# Interface mutations in a minibinder against a VOC domain-containing protein

The target is a VOC domain-containing protein from Actinomycetota.

Target sequence: MGQPIVHFEILGKDHAAIRDFYAAQFGWGMQEAMEGYTLVTTAEGSVAGAVGTPPEGLDRMVTLYIQVDSIDDALASIAKAGGATVVPRTVIPGMVTYAQFTDPAGNVVGLVESEMPAAE

Starting binder sequence: SSEEMLQKFLKLIKENGLSEEDIKKVDEALQKAIKELPTEEAFRKELFKYVHAMPIKVASKKRAANQ

This is the structural model for those sequences.
Amino acid sequence: MGQPIVHFEILGKDHAAIRDFYAAQFGWGMQEAMEGYTLVTTAEGSVAGAVGTPPEGLDRMVTLYIQVDSIDDALASIAKAGGATVVPRTVIPGMVTYAQFTDPAGNVVGLVESEMPAAE
Amino acid sequence: SSEEMLQKFLKLIKENGLSEEDIKKVDEALQKAIKELPTEEAFRKELFKYVHAMPIKVASKKRAANQ
Repeated sequence: MGQPIVHFEILGKDHAAIRDFYAAQFGWGMQEAMEGYTLVTTAEGSVAGAVGTPPEGLDRMVTLYIQVDSIDDALASIAKAGGATVVPRTVIPGMVTYAQFTDPAGNVVGLVESEMPAAE
Repeated sequence: SSEEMLQKFLKLIKENGLSEEDIKKVDEALQKAIKELPTEEAFRKELFKYVHAMPIKVASKKRAANQ
């Protein structure tokens, strides 16, 4: 059993060049969501992602987001296993609840809290 | 302007299938940000948090629908 990867990001200062590179090399679909952030579609049944600008202070970053039931539980377990919290559990109203951590090697990785479908 | 950026984003998330309830939450939060933030650049940074979150939200909805 394992938690799914639900999103990925490939980020660089020349985000348009990176967008064009991946579209040309792998046939990924690209839809600009905002200046500096482009949605990426991949093969049917595969994970989708984004290309865009890196976080302030970085030249580039590649990361992914793992869906978990509880970010608090995941971050506590990660801390015991040699990781650390980078972005704490953060609620974006109407969107998602997410966090970011470093693994023991220092890679920045994202977490997203699973949403329970609203009962109708 | 900040309002123009917000309206473009609200259209985008509607086109990507977010519920009216979620769109209302986004609208309310970002309208508050327009009032509170001193510059268009500050608002753009706040808006970017939502832009970053949007594909994750969409992926999460697709997974729920497929289960």

All structures and outcomes described here are computational predictions, not laboratory measurements.

## Around the target's P93–G94 loop

The first variant carries D22E in binder helix 2, where the aspartate rests against target G94. It is predicted to leave the binder about as able to bind as before. The longer glutamate gives up that contact and approaches the like charge of target E115, apparently at little cost. The starting design remains the running best.

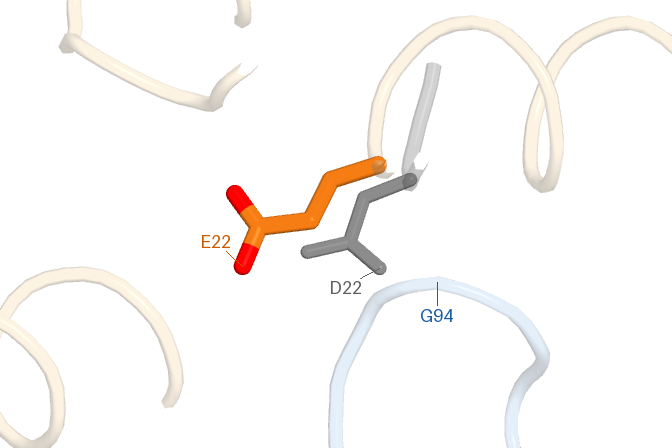
Binder mutation D22E beside target G94, with the old side chain in gray, the new one in orange and the target in blue. In every panel, a dashed line is a polar contact in that particular model; the discussion ignores those that don't recur across predictions.

Y50W enlarges a helix 3 aromatic that lies against target I92 and P93. The variant shows essentially unchanged predicted binding and is not kept. Tryptophan retains both contacts, reaches target M95 and hydrogen-bonds to the P93 backbone, while binder R63 leaves target V6. Tyrosine may already cover this patch adequately.

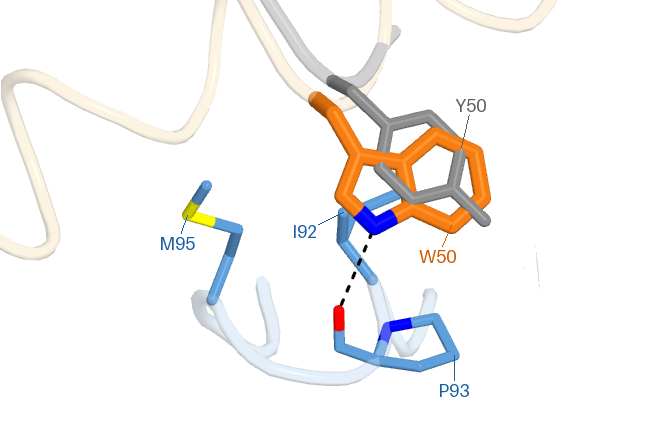
Y50W with target I92, P93 and M95.

D22M returns to the aspartate beside target G94. If it is made, the binder is expected to bind worse. Methionine touches target G94 and M95, but binder F9, I13 and L18 all lose M95. It may disturb that hydrophobic cluster, a cost apparently not repaid by new contacts from binder K8 to target E32 and from binder L12 to target Q31 and L39.

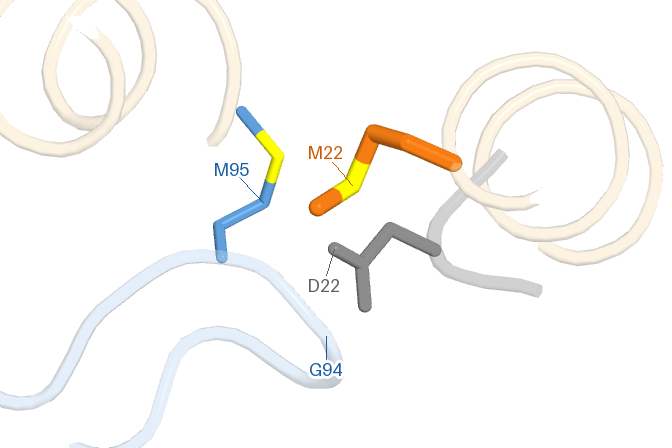
D22M with target G94 and M95.

## Helix 3 and the adjoining helix 2

K25E and I56F together alter a lysine touching target G94 and an isoleucine seated among target H7, Y65, V96 and V112. When introduced, they severely impair predicted binding. Both new residues keep those partners and E25 adds target P93, but binder I13 and D22 lose target M95 and G94, respectively. The phenyl ring may be too bulky, although this pair alone cannot separate that from the charge reversal.

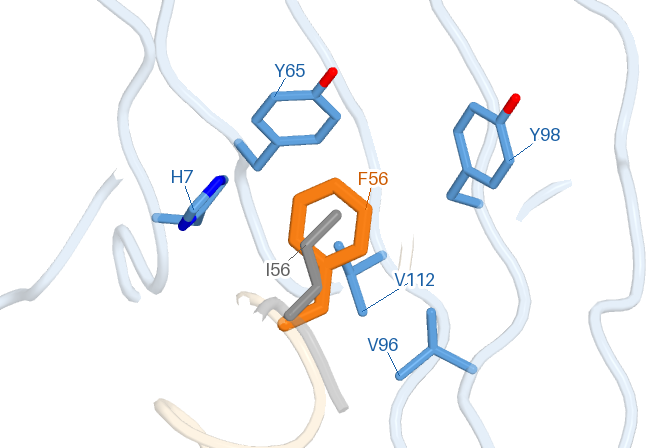
I56F with target H7, Y65, V96, Y98 and V112.

K57V replaces a lysine that lies along target M95 and forms a salt bridge with target E115. The computed change in binding is a large decrease. Valine still meets M95 and binder A53 gains target V96, but the salt bridge disappears and binder F9 and I13 withdraw from M95. The lost charge probably matters, as may valine's poor fit in a helix.

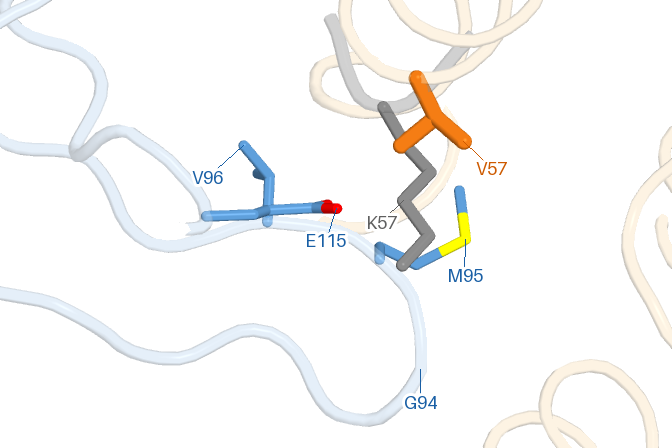
K57V with target G94, M95, V96 and E115.

I56L changes the branching of the side chain facing target H7, Y65, V96 and V112. If tested, it is predicted to come out ahead of the running best. Leucine keeps all but V112, and binder R63 loses target V6, so added contacts do not explain the gain. Leucine's shape or greater helix propensity may be responsible. I56L is carried forward.

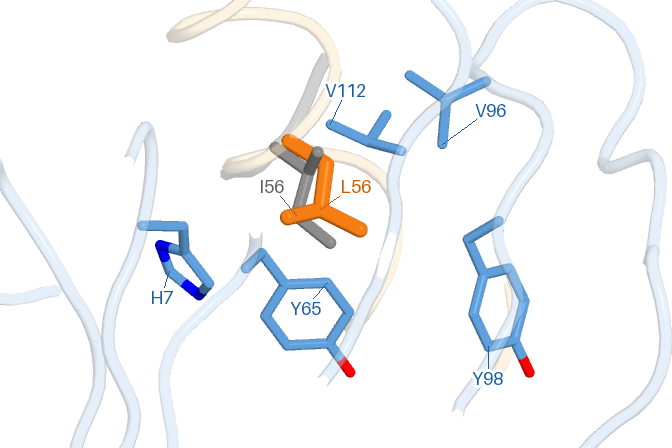
I56L with target H7, Y65, V96, Y98 and V112.

K25E now appears alone, reversing the charge next to target G94. The variant is predicted to leave binding about the same and is not retained. Glutamate contacts target P93 and G94 and hydrogen-bonds to the G94 backbone. Its tolerance here, albeit alongside binder L56, points to I56F as the likely cause of the earlier pair's decline.

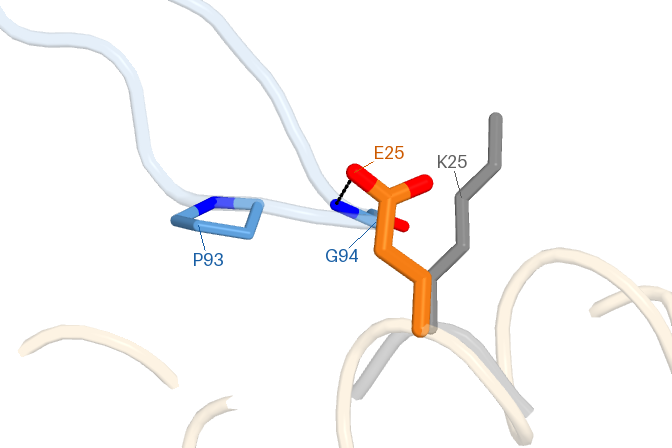
K25E with target P93 and G94.

## The rim and the surfaces around target M34 and M95

E15I and R63A replace a helix 1 glutamate that grazes target Q31 and a helix 3 arginine resting on target P4. The variant shows no appreciable change in modelled binding. I15 makes no persistent contact, and A63 only brushes target P4, V6 and Q67. Both positions seem peripheral at this stage, and neither mutation is kept.

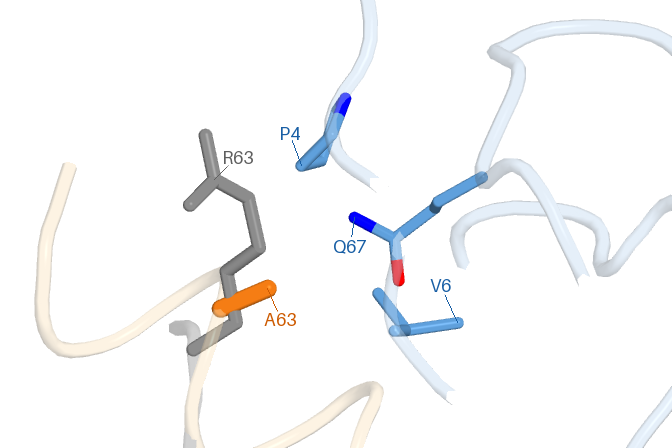
R63A with target P4, V6 and Q67.

R44Q removes the charge from a helix 3 residue lying against target M34. If it is made, the binder is expected to bind about equally well. Glutamine preserves the contact, suggesting that it relies on the side chain's carbons more than its charge. The running best retains R44.

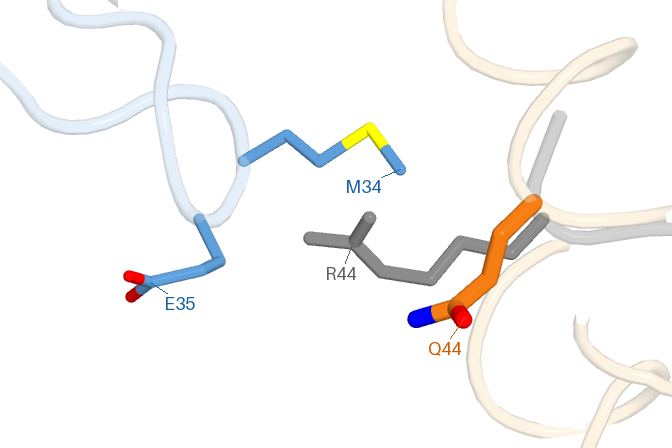
R44Q with target M34 and E35.

F9R in helix 1 and V26L in helix 2 change residues that both contact target M95, with V26 also touching target G94. Introduced together, they are predicted to impair binding greatly. R9 turns to target A33 and M34, hydrogen-bonding to the A33 backbone, while L26 has no stable partner on the target. Binder I13, D22 and K25 also lose their hold on target M95 or G94. The hydrophobic enclosure of M95 probably breaks down, though neither mutation can be singled out.

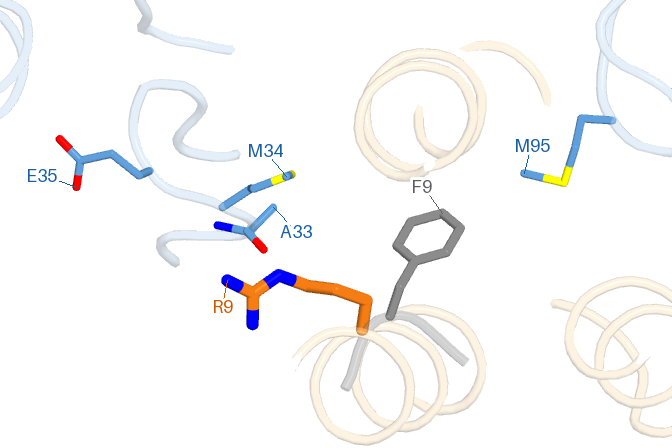
F9R with target A33, M34, E35 and M95.

Y50S removes the ring that covers target I92, P93 and M95 in the running best. The predicted effect on binding is a decrease. Serine scarcely reaches I92 and M95, and binder L47 loses target M34. Since tryptophan is tolerated, this position appears to need a broad side chain over the nonpolar patch.

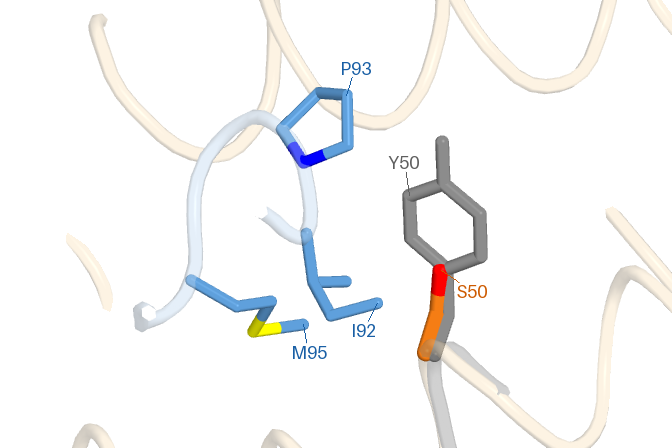
Y50S with target I92, P93 and M95.

A29T and V51R affect a helix 2 alanine against target P93 and a helix 3 valine against target M34 and Y37. If tested, the pair is expected to fall far behind the running best. T29 keeps P93, but R51 retains only M34. Despite some new contacts elsewhere, binder F9 and I13 lose target M95, and binder R44 loses M34. A long, charged residue in a compact hydrophobic site is a plausible cause, but V51R is not examined alone.

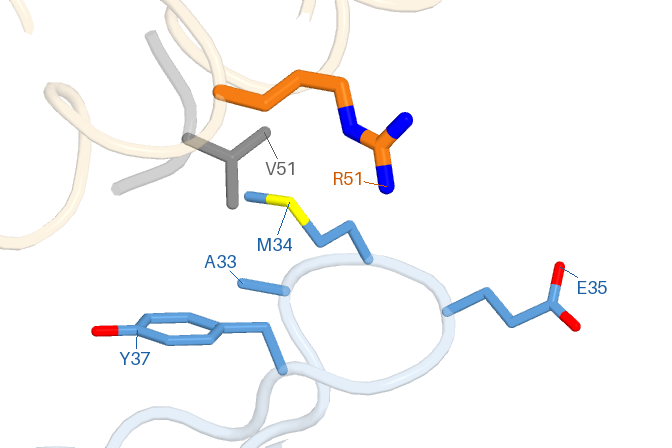
V51R with target A33, M34, E35 and Y37.

N16D in helix 1 and K49M in helix 3 alter residues that only skim target Q31 and I92, respectively. The variant is predicted to leave the binder less able to bind. D16 has no lasting contact, whereas M49 settles against I92. These contacts do not account for the decline.

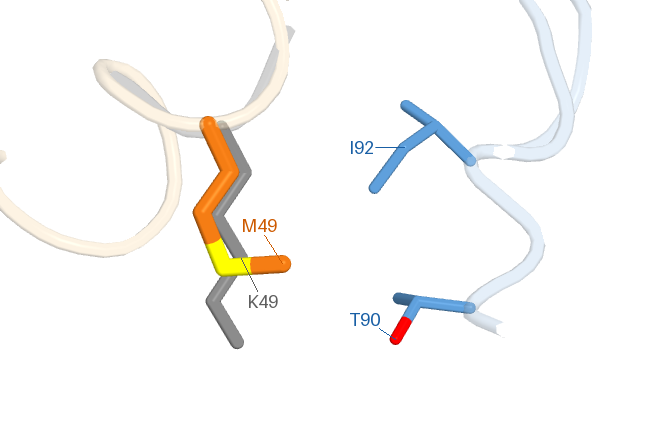
K49M with target T90 and I92.

## Helix 3 along the target's strands

F48L and A59E replace a phenylalanine on target M34 and Y37 and an alanine on target V6. The variant shows about the same predicted binding and is set aside. L48 keeps only M34, while E59 stays on V6, where binder R63 joins it. Binder H52 and K57 lose target Y98 and V96, respectively. An aromatic at position 48 seems dispensable, unless the mutations offset each other.

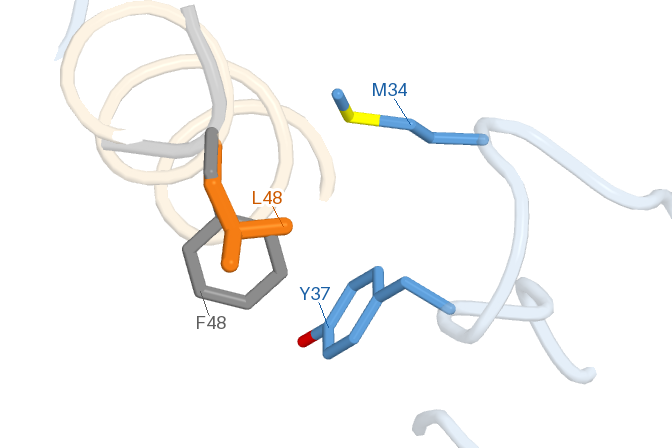
F48L with target M34 and Y37.

F48M changes the same phenylalanine and comes with H52R, at a histidine that hydrogen-bonds to target E9 and Y65 and touches target Y37 and Y98. If both are made, the binder is expected to bind better. M48 maintains contact with target M34 and Y37, while R52 forms a salt bridge with E9 and stays against Y37. Flexible hydrophobic packing, charge complementarity or both could underlie the gain. Both mutations enter the running best.

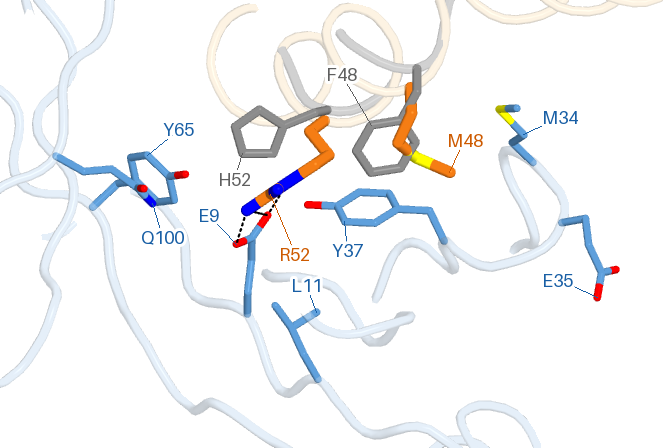
H52R and F48M with target residues including E9, M34, Y37 and Y65.

K57N shortens and neutralizes the lysine that contacts target M95 and pairs with target E115. When introduced, it impairs modelled binding. Asparagine keeps M95 and hydrogen-bonds to the backbone of target G94 and M95, but loses E115. Together with K57V, this suggests that the lysine's reach and charge are hard to replace.

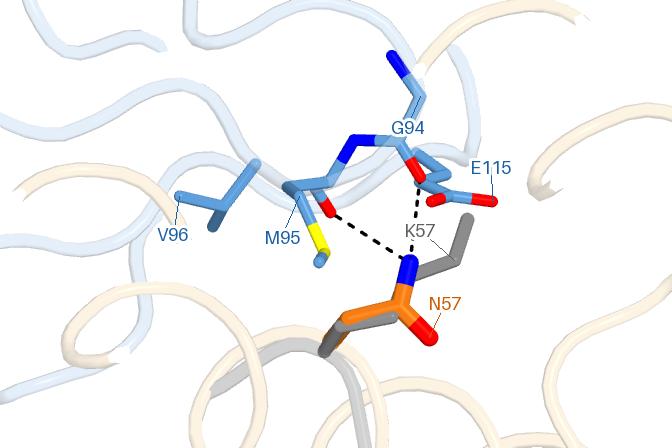
K57N with target G94, M95, V96 and E115.

R52K exchanges the arginine that pairs with target E9 and leans on target Y37. The computed change in binding is negligible, and R52 stays. Lysine retains Y37 without forming the salt bridge. That bridge therefore seems inessential: a nearby positive charge may suffice, or the earlier gain may owe more to F48M.

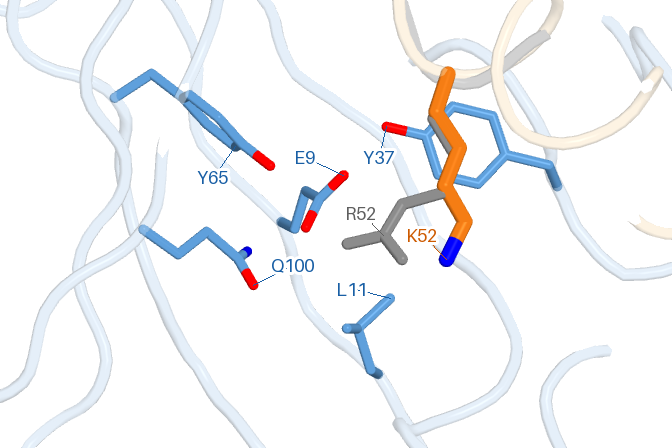
R52K with target E9, L11, Y37, Y65 and Q100.

K49M and P55M replace a lysine in glancing contact with target I92 and a proline against target H7 and L39. If tested, the variant is predicted to trail the running best. M49 reaches target Y98 and M55 keeps the proline's partners, but neighbors rearrange: binder R52 trades target Y37 for a hydrogen bond to target Y65, and binder M54 loses L39. Extra bulk at position 55 may shift the helix, yet K49M occurs in both this pair and the unfavorable N16D pair and could also contribute.

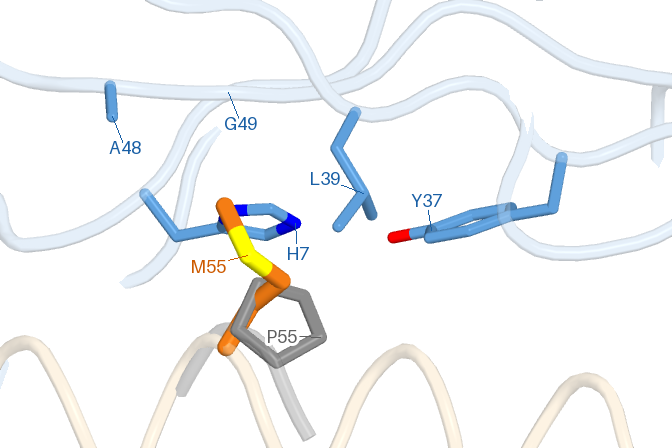
P55M with target residues including H7, Y37 and L39.

S60L replaces a serine that hardly reaches target Q67. The variant is predicted to leave the binder better able to bind. Leucine lies against target Q67 and V112, and binder L56 regains V112. Binder R63 now hydrogen-bonds to Q67, and binder R44 to the backbone of target E35. The larger nonpolar side chain probably fills unused space beside L56, and S60L is carried forward.

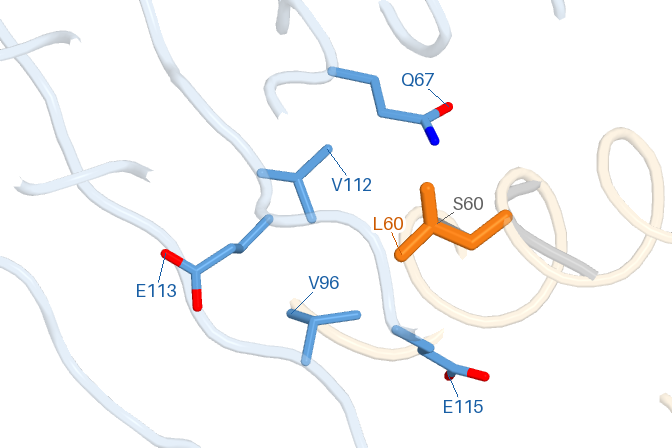
S60L with target Q67, V96, V112, E113 and E115.

## The interface as a whole

The best design overall combines F48M, H52R, I56L and S60L. It is predicted to bind far better than the starting design, and its interface is modelled with confidence.

Final binder sequence: SSEEMLQKFLKLIKENGLSEEDIKKVDEALQKAIKELPTEEAFRKELMKYVRAMPLKVALKKRAANQ

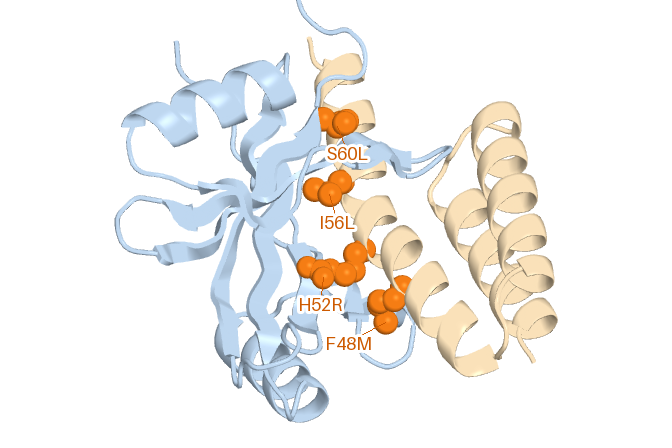
The final complex, with the target in pale blue, the binder in pale orange and side chains that differ from the start as orange spheres.

The predictions favor a binder whose helix 3 presents a closely fitted, largely hydrophobic face to the target's strands. The clearest individual gains come from leucine at binder position 56, against target H7, Y65, V96 and V112, and at position 60, against target Q67 and V112. Binder position 50 suits a large aromatic over target I92 and P93, and position 57 suits a lysine that reaches target E115. Methionine at 48 and arginine near target E9 at 52 are favored as a pair, with lysine serving about equally well at 52.

The predictions also favor preserving binder F9, I13, L18 and V26 around target M95, since every large decline coincides with I13 losing that contact. They argue against methionine at binder position 22, serine at 50 and valine or asparagine at 57. With less certainty, because the evidence comes from paired mutations, they disfavor arginine at 9 or 51, methionine at 49 or 55, and phenylalanine at 56. Binder positions 25 and 44 tolerate the polar substitutions examined, but added hydrogen bonds to the backbone of target P93–M95 bring no predicted benefit in themselves.